Antibody recognition of a DUF3368 protein

The target is a DUF3368 domain-containing protein from a Chloroflexota bacterium: MTVVISNTTPFVGLSITGNFESLKTLFGEIKIPEAVYQEMIVAGATRPGAAEMLHGITNGWIRVEAVHPSNTLITLKVDLDDGEAEAIALALQTKADLVLLDERKARAKAKALGLDITGTVGIILLAHRKGLDVDVASALARLKEQGFRISDQLYQRVLRDANTDQADE

The starting antibody Fv, whose residues are labelled VH or VL and numbered sequentially along each chain, is: VH: EVKLDETGGGLVQPGRPMKLSCVASGFFPVSNARNWVRQSPEKGLEWVAQIDLDELVVETYYSDSVKGRFTISRDDSKSSVYLQMNNLRVEDMGIYYCTGLTQGLMYWGQGTSVTVSS VL: DVVMTQTPLSLPVSLGDQASISCRSSQSLDPLITKMLFRWYLQKPGQSPKVLIYKVSDRASGVPDRFSGSGSGTDFTLKISRVEAEDLGVYFCSQDFENSITFGGGTKLEIK

Every structure and binding outcome described here is a computed prediction, not a measurement.

1. Swapping in VH T102S, VH G104Q and VL M36Q gives a better predicted binder, which becomes the baseline. VL Q36 rests against target L92, which the methionine only grazed, and VH Q104 reaches lightly toward target A91 and K95. VH S102 gives up a hydrogen bond to target D116, while VH N32 replaces VH S31 in bonding to the target backbone at I117. No single swap can be credited.

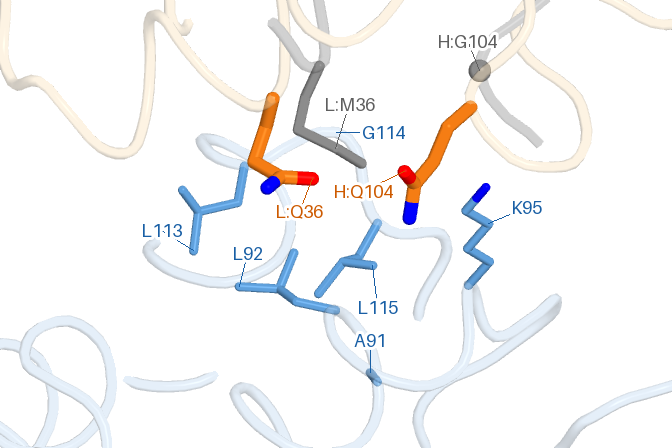
VH G104Q and VL M36Q near target A91, L92, K95 and L113, with old side chains gray, new ones orange and target residues blue. Here and below, any dashes link polar atoms that lie close in one sampled model; a bond that most other predictions lack is treated as absent in the text.

2. With VH E55Q and VL I33V, the modelled interaction gets stronger, and both swaps are kept. The glutamate in CDR-H2 formed a salt bridge with target R107. Glutamine loses it but hydrogen-bonds to the backbone of target V121 and G122 as well as G119, which may compensate. VL V33, like the isoleucine before it, only brushes target A112 and L113.

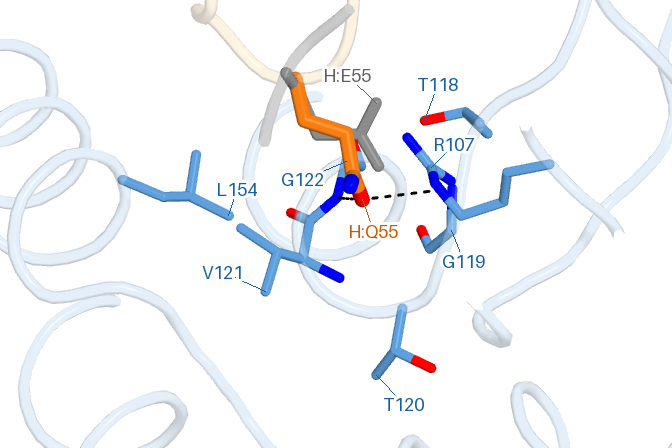
VH E55Q beside target R107, G119, V121 and G122.

3. VH V30I with VL L37Y brings a large predicted loss. In the baseline, VH V30 lies against target L98 and VL L37 against target L113. Both replacements are bulkier, so crowding is possible, but this design cannot be placed reliably on the target and no contacts are available to explain the result.

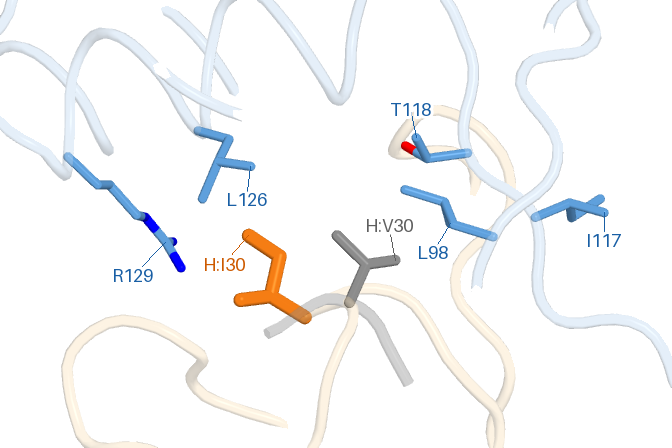
VH V30I near target L98, T118 and L126.

4. The pair VH N32Y and VH V57I is computed to be strongly unfavorable. VH N32, in CDR-H1, bonds through its backbone to target D116 and through its side chain to the backbone of target I117. Tyrosine keeps neither bond. Since VH I57 gains packing against target Q153 and L154, the tyrosine is the likelier cause.

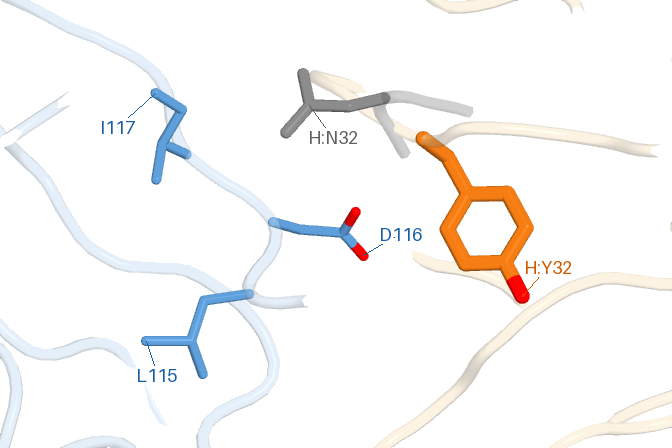
VH N32Y beside target L115, D116 and I117.

5. Combining VH N32Y, VH L105V and VL F97S makes a poorer predicted binder. Tyrosine again forfeits the bonds to target D116 and I117, while the other two positions have no lasting contact before or after. This supports the inference that a small amide suits the backbone of this target loop better than a large ring.

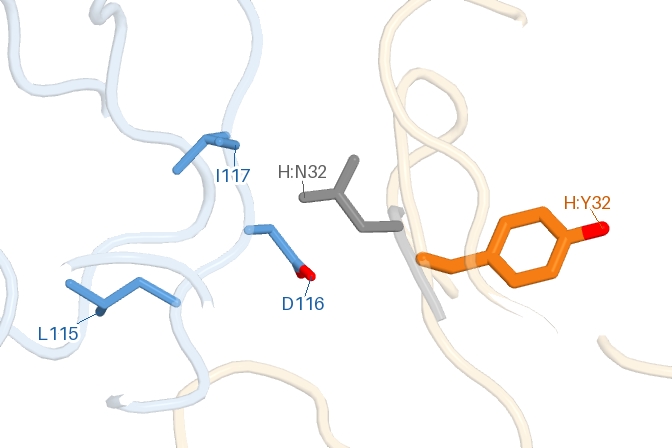
VH N32Y at the target loop from L115 to I117.

6. VH N32R, VH D54V and VL Y54Q together are predicted to be very harmful. VH V54 cannot make the aspartate's salt bridges to target R107 and K111. VH R32 loses the bond to target I117 and puts a positive charge near that same lysine, and the framework swap in VL removes a hydrogen bond to target K95. A new salt bridge from VH E59 to target K111 apparently does not offset these changes.

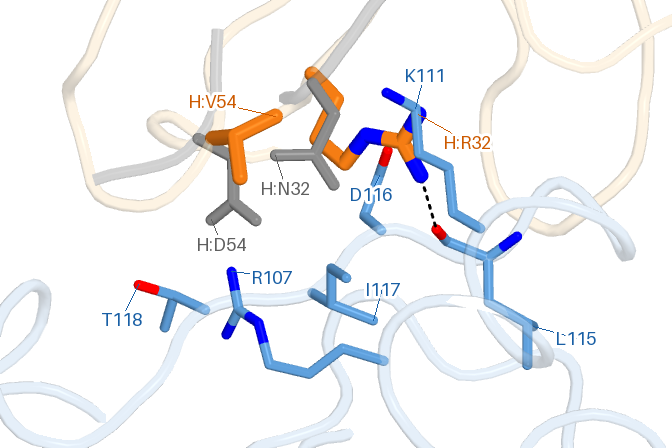
VH N32R and VH D54V near target R107, K111, D116 and I117.

7. VH L56G with VH V57I yields a predicted gain and sets a new baseline. VH L56 lay against target L125, R157, V158 and D161, whereas glycine merely skims L125. Next door, VH I57 settles against target L154 and R157, on a helix the valine hardly reached. Glycine's flexibility may help CDR-H2 seat the larger neighbor, though the swaps are not tested separately.

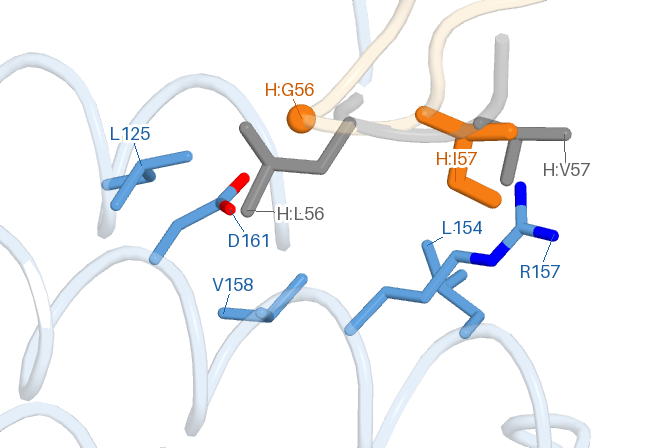
VH L56G and VH V57I with target L125, L154, R157, V158 and D161.

8. After VH F28H, VH A33R and VL Q36M, the modelled interaction gets weaker. VH F28 occupies a largely nonpolar patch formed by target T2, V4, F27, D97 and L98, where the more polar histidine retains only T2 and D97. VH R33 bonds to the target backbone at K111 and L115, but VH N32 loses its hydrogen bonds and VH D52 its salt bridge to target K111. VL M36 also lets go of target L113, so several causes are plausible.

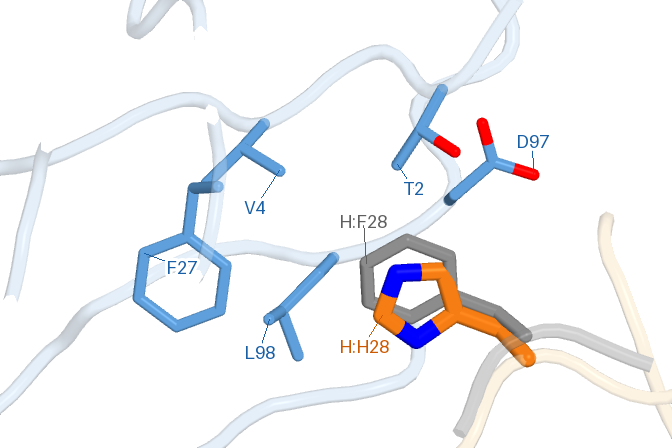
VH F28H among target T2, V4, F27, D97 and L98.

9. VH L101V and VL L37M are predicted to be harmless but bring no clear gain, so the baseline stands. Methionine covers target L113 and G114 as leucine did, while the shorter VH V101 draws back from G114. VL Y54 loses its bond to target K95, which suggests that bond is dispensable.

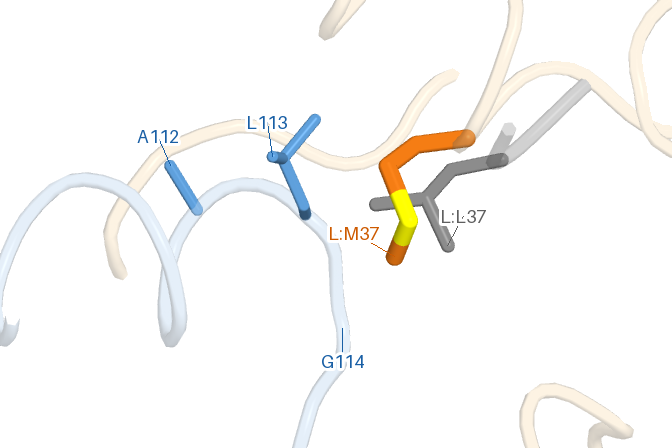
VL L37M next to target A112, L113 and G114.

10. A design carrying VH F28H, VH Q55M and VH G56K is a far poorer predicted binder. Its placement is too uncertain for contacts to be read. On chemical grounds, methionine lacks the glutamine's hydrogen-bonding amide, histidine is less suited to a nonpolar patch, and lysine could be repelled by target R157.

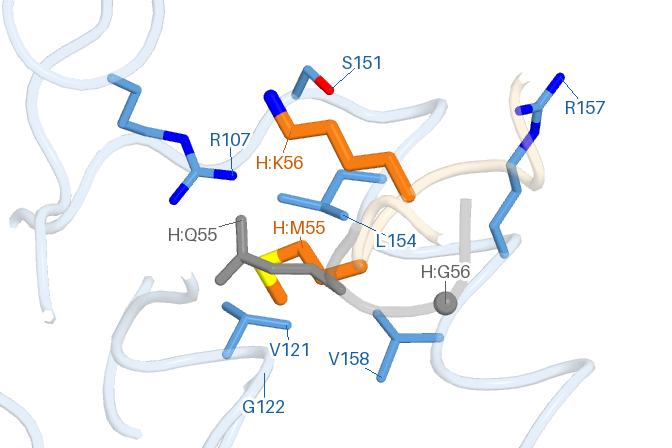
VH Q55M and VH G56K, overlaid on the baseline pose, near target R107, V121, G122 and R157.

11. VH G56D plus VH I57V is computed to be highly unfavorable. Valine loses the isoleucine's hold on target L154 and R157, and the aspartate now lies against L154. Trading a hydrocarbon for a carboxylate beside a leucine is probably costly, and losing glycine may also constrain the loop.

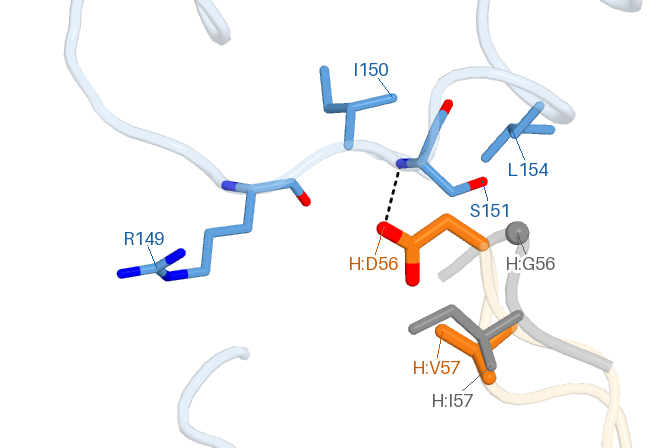
VH G56D and VH I57V near target R149, I150, S151 and L154, with the baseline binder overlaid on the new pose.

12. VH V30I and VH Q55E leave predicted binding about the same and are not kept. Isoleucine extends from target L98 to T118 and L126. Glutamate preserves the bonds to the target backbone at G119, V121 and G122 and adds a salt bridge to R107, but sits near the target's acidic D102. Attraction and repulsion may roughly cancel.

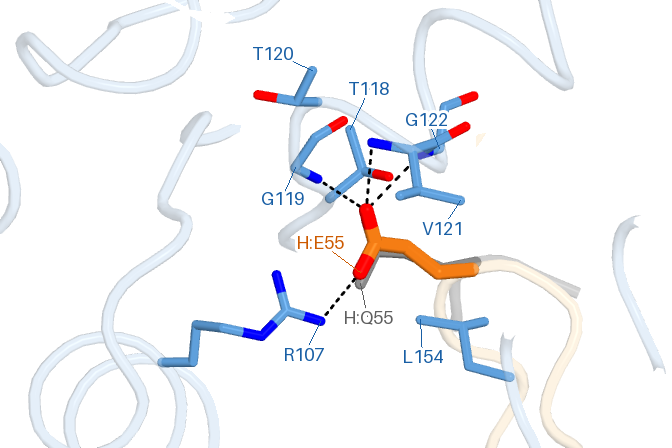
VH Q55E beside target R107, G119, V121 and G122.

13. With VH F28H, VH N32Y and VH Q55E, the modelled interaction gets much weaker. Histidine loses target V4, D97 and L98, and tyrosine finds no lasting contact. The glutamate behaves much as in design 12, so the two CDR-H1 swaps probably account for the loss.

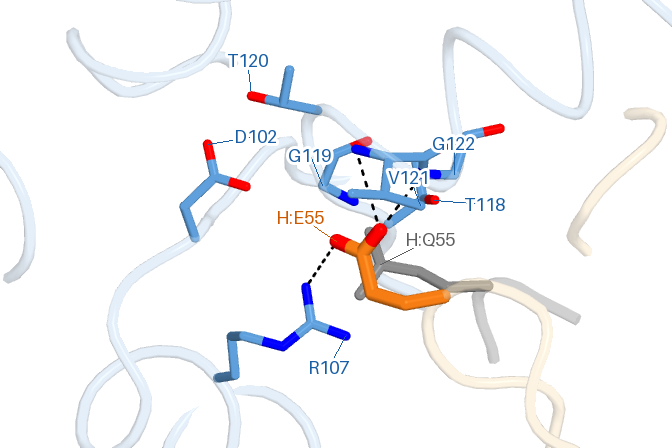
VH Q55E with target D102, R107 and T118 through G122.

14. Pairing VH Q55V with VH Q104F produces a large predicted loss. Valine touches target G122 and L125, and phenylalanine spreads over target L92, K95, G114 and L115. Gone, however, are the bonds to the target backbone, from VH Q55 around G119 and from VH Q104 at A91 and L92. Nonpolar packing seems a poor substitute at one or both sites.

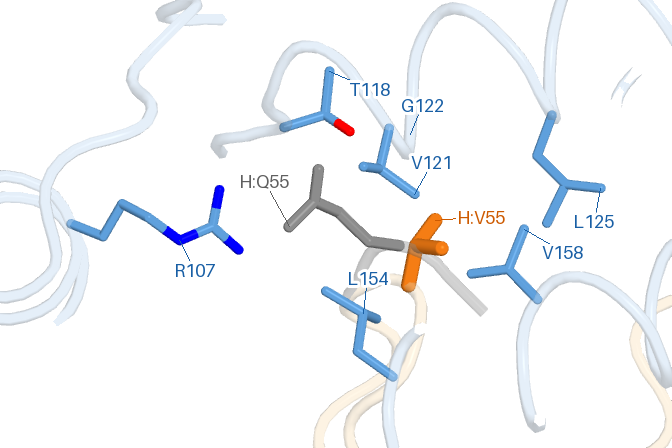
VH Q55V near target V121, G122 and L125.

15. VH F28L, VH D54E and VH I57V are jointly predicted to be very harmful. Leucine no longer meets target V4, F27 or L98, and valine keeps target L154 but loses R157. VH E54 preserves the salt bridges to target R107 and K111, which points toward the reduced packing as the cause.

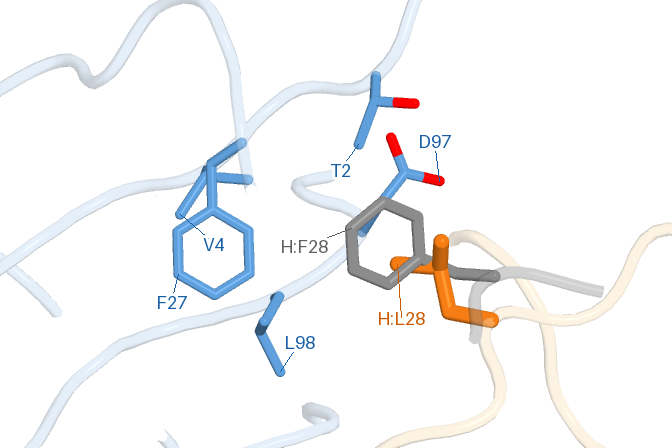
VH F28L among target T2, V4, F27, D97 and L98.

16. VH D54I with VL Q36H makes a much poorer predicted binder. Isoleucine leans on target I117 but cannot pair with R107 or K111. VL H36 keeps the contacts with target L92 and L113, although VH Q104 loses its bond to L92. As in design 6, the missing negative charge is a likely contributor.

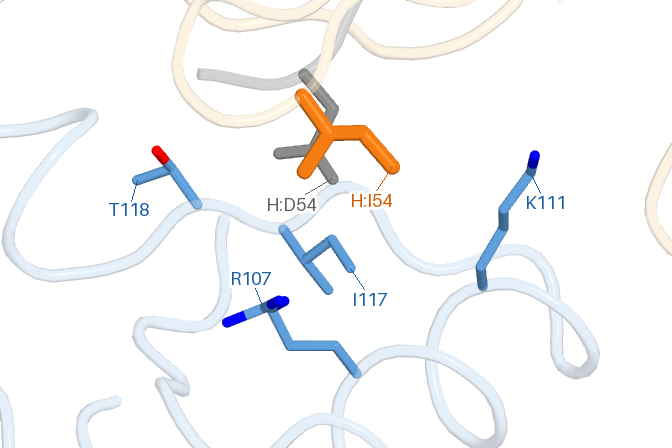
VH D54I beside target R107, K111 and I117.

Design 7 is the best overall and a far better predicted binder than the start. It carries VH E55Q, L56G, V57I, T102S and G104Q, with VL I33V and M36Q: VH: EVKLDETGGGLVQPGRPMKLSCVASGFFPVSNARNWVRQSPEKGLEWVAQIDLDQGIVETYYSDSVKGRFTISRDDSKSSVYLQMNNLRVEDMGIYYCTGLSQQLMYWGQGTSVTVSS VL: DVVMTQTPLSLPVSLGDQASISCRSSQSLDPLVTKQLFRWYLQKPGQSPKVLIYKVSDRASGVPDRFSGSGSGTDFTLKISRVEAEDLGVYFCSQDFENSITFGGGTKLEIK

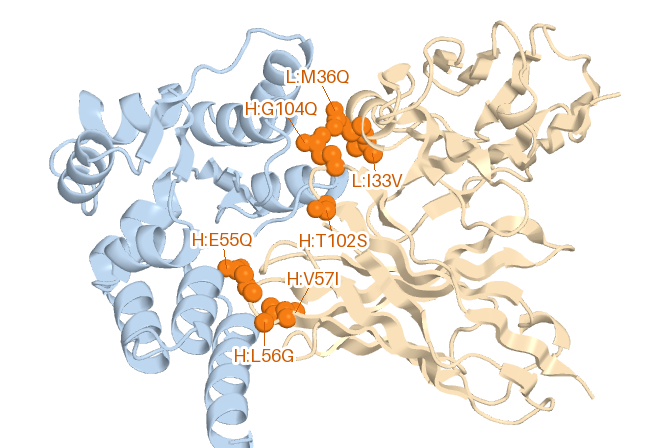
The final complex, with the target pale blue, the binder pale orange and side chains that differ from the start as orange spheres.

The predictions favor a binder that combines hydrogen bonds to the target's backbone with matched charge and close packing, though each positional preference is inferred from grouped swaps. The backbone bonds come from asparagine at VH 32, glutamine at VH 104 and glutamine at VH 55, where glutamate also appears tolerated. Acidic side chains at VH 52 and VH 54 suit the basic patch at target R107 and K111. Packing is best served by phenylalanine at VH 28, facing target V4, F27 and L98, and by isoleucine at VH 57, preceded by glycine and facing target L154 and R157. VL L32, Q36 and L37 cover the surface around target L113, with methionine an acceptable alternative at VL 37.

The predictions disfavor designs with bulky residues at VH 32, nonpolar ones at VH 54 or VH 55, charged ones at VH 56, or smaller ones at VH 28 or VH 57.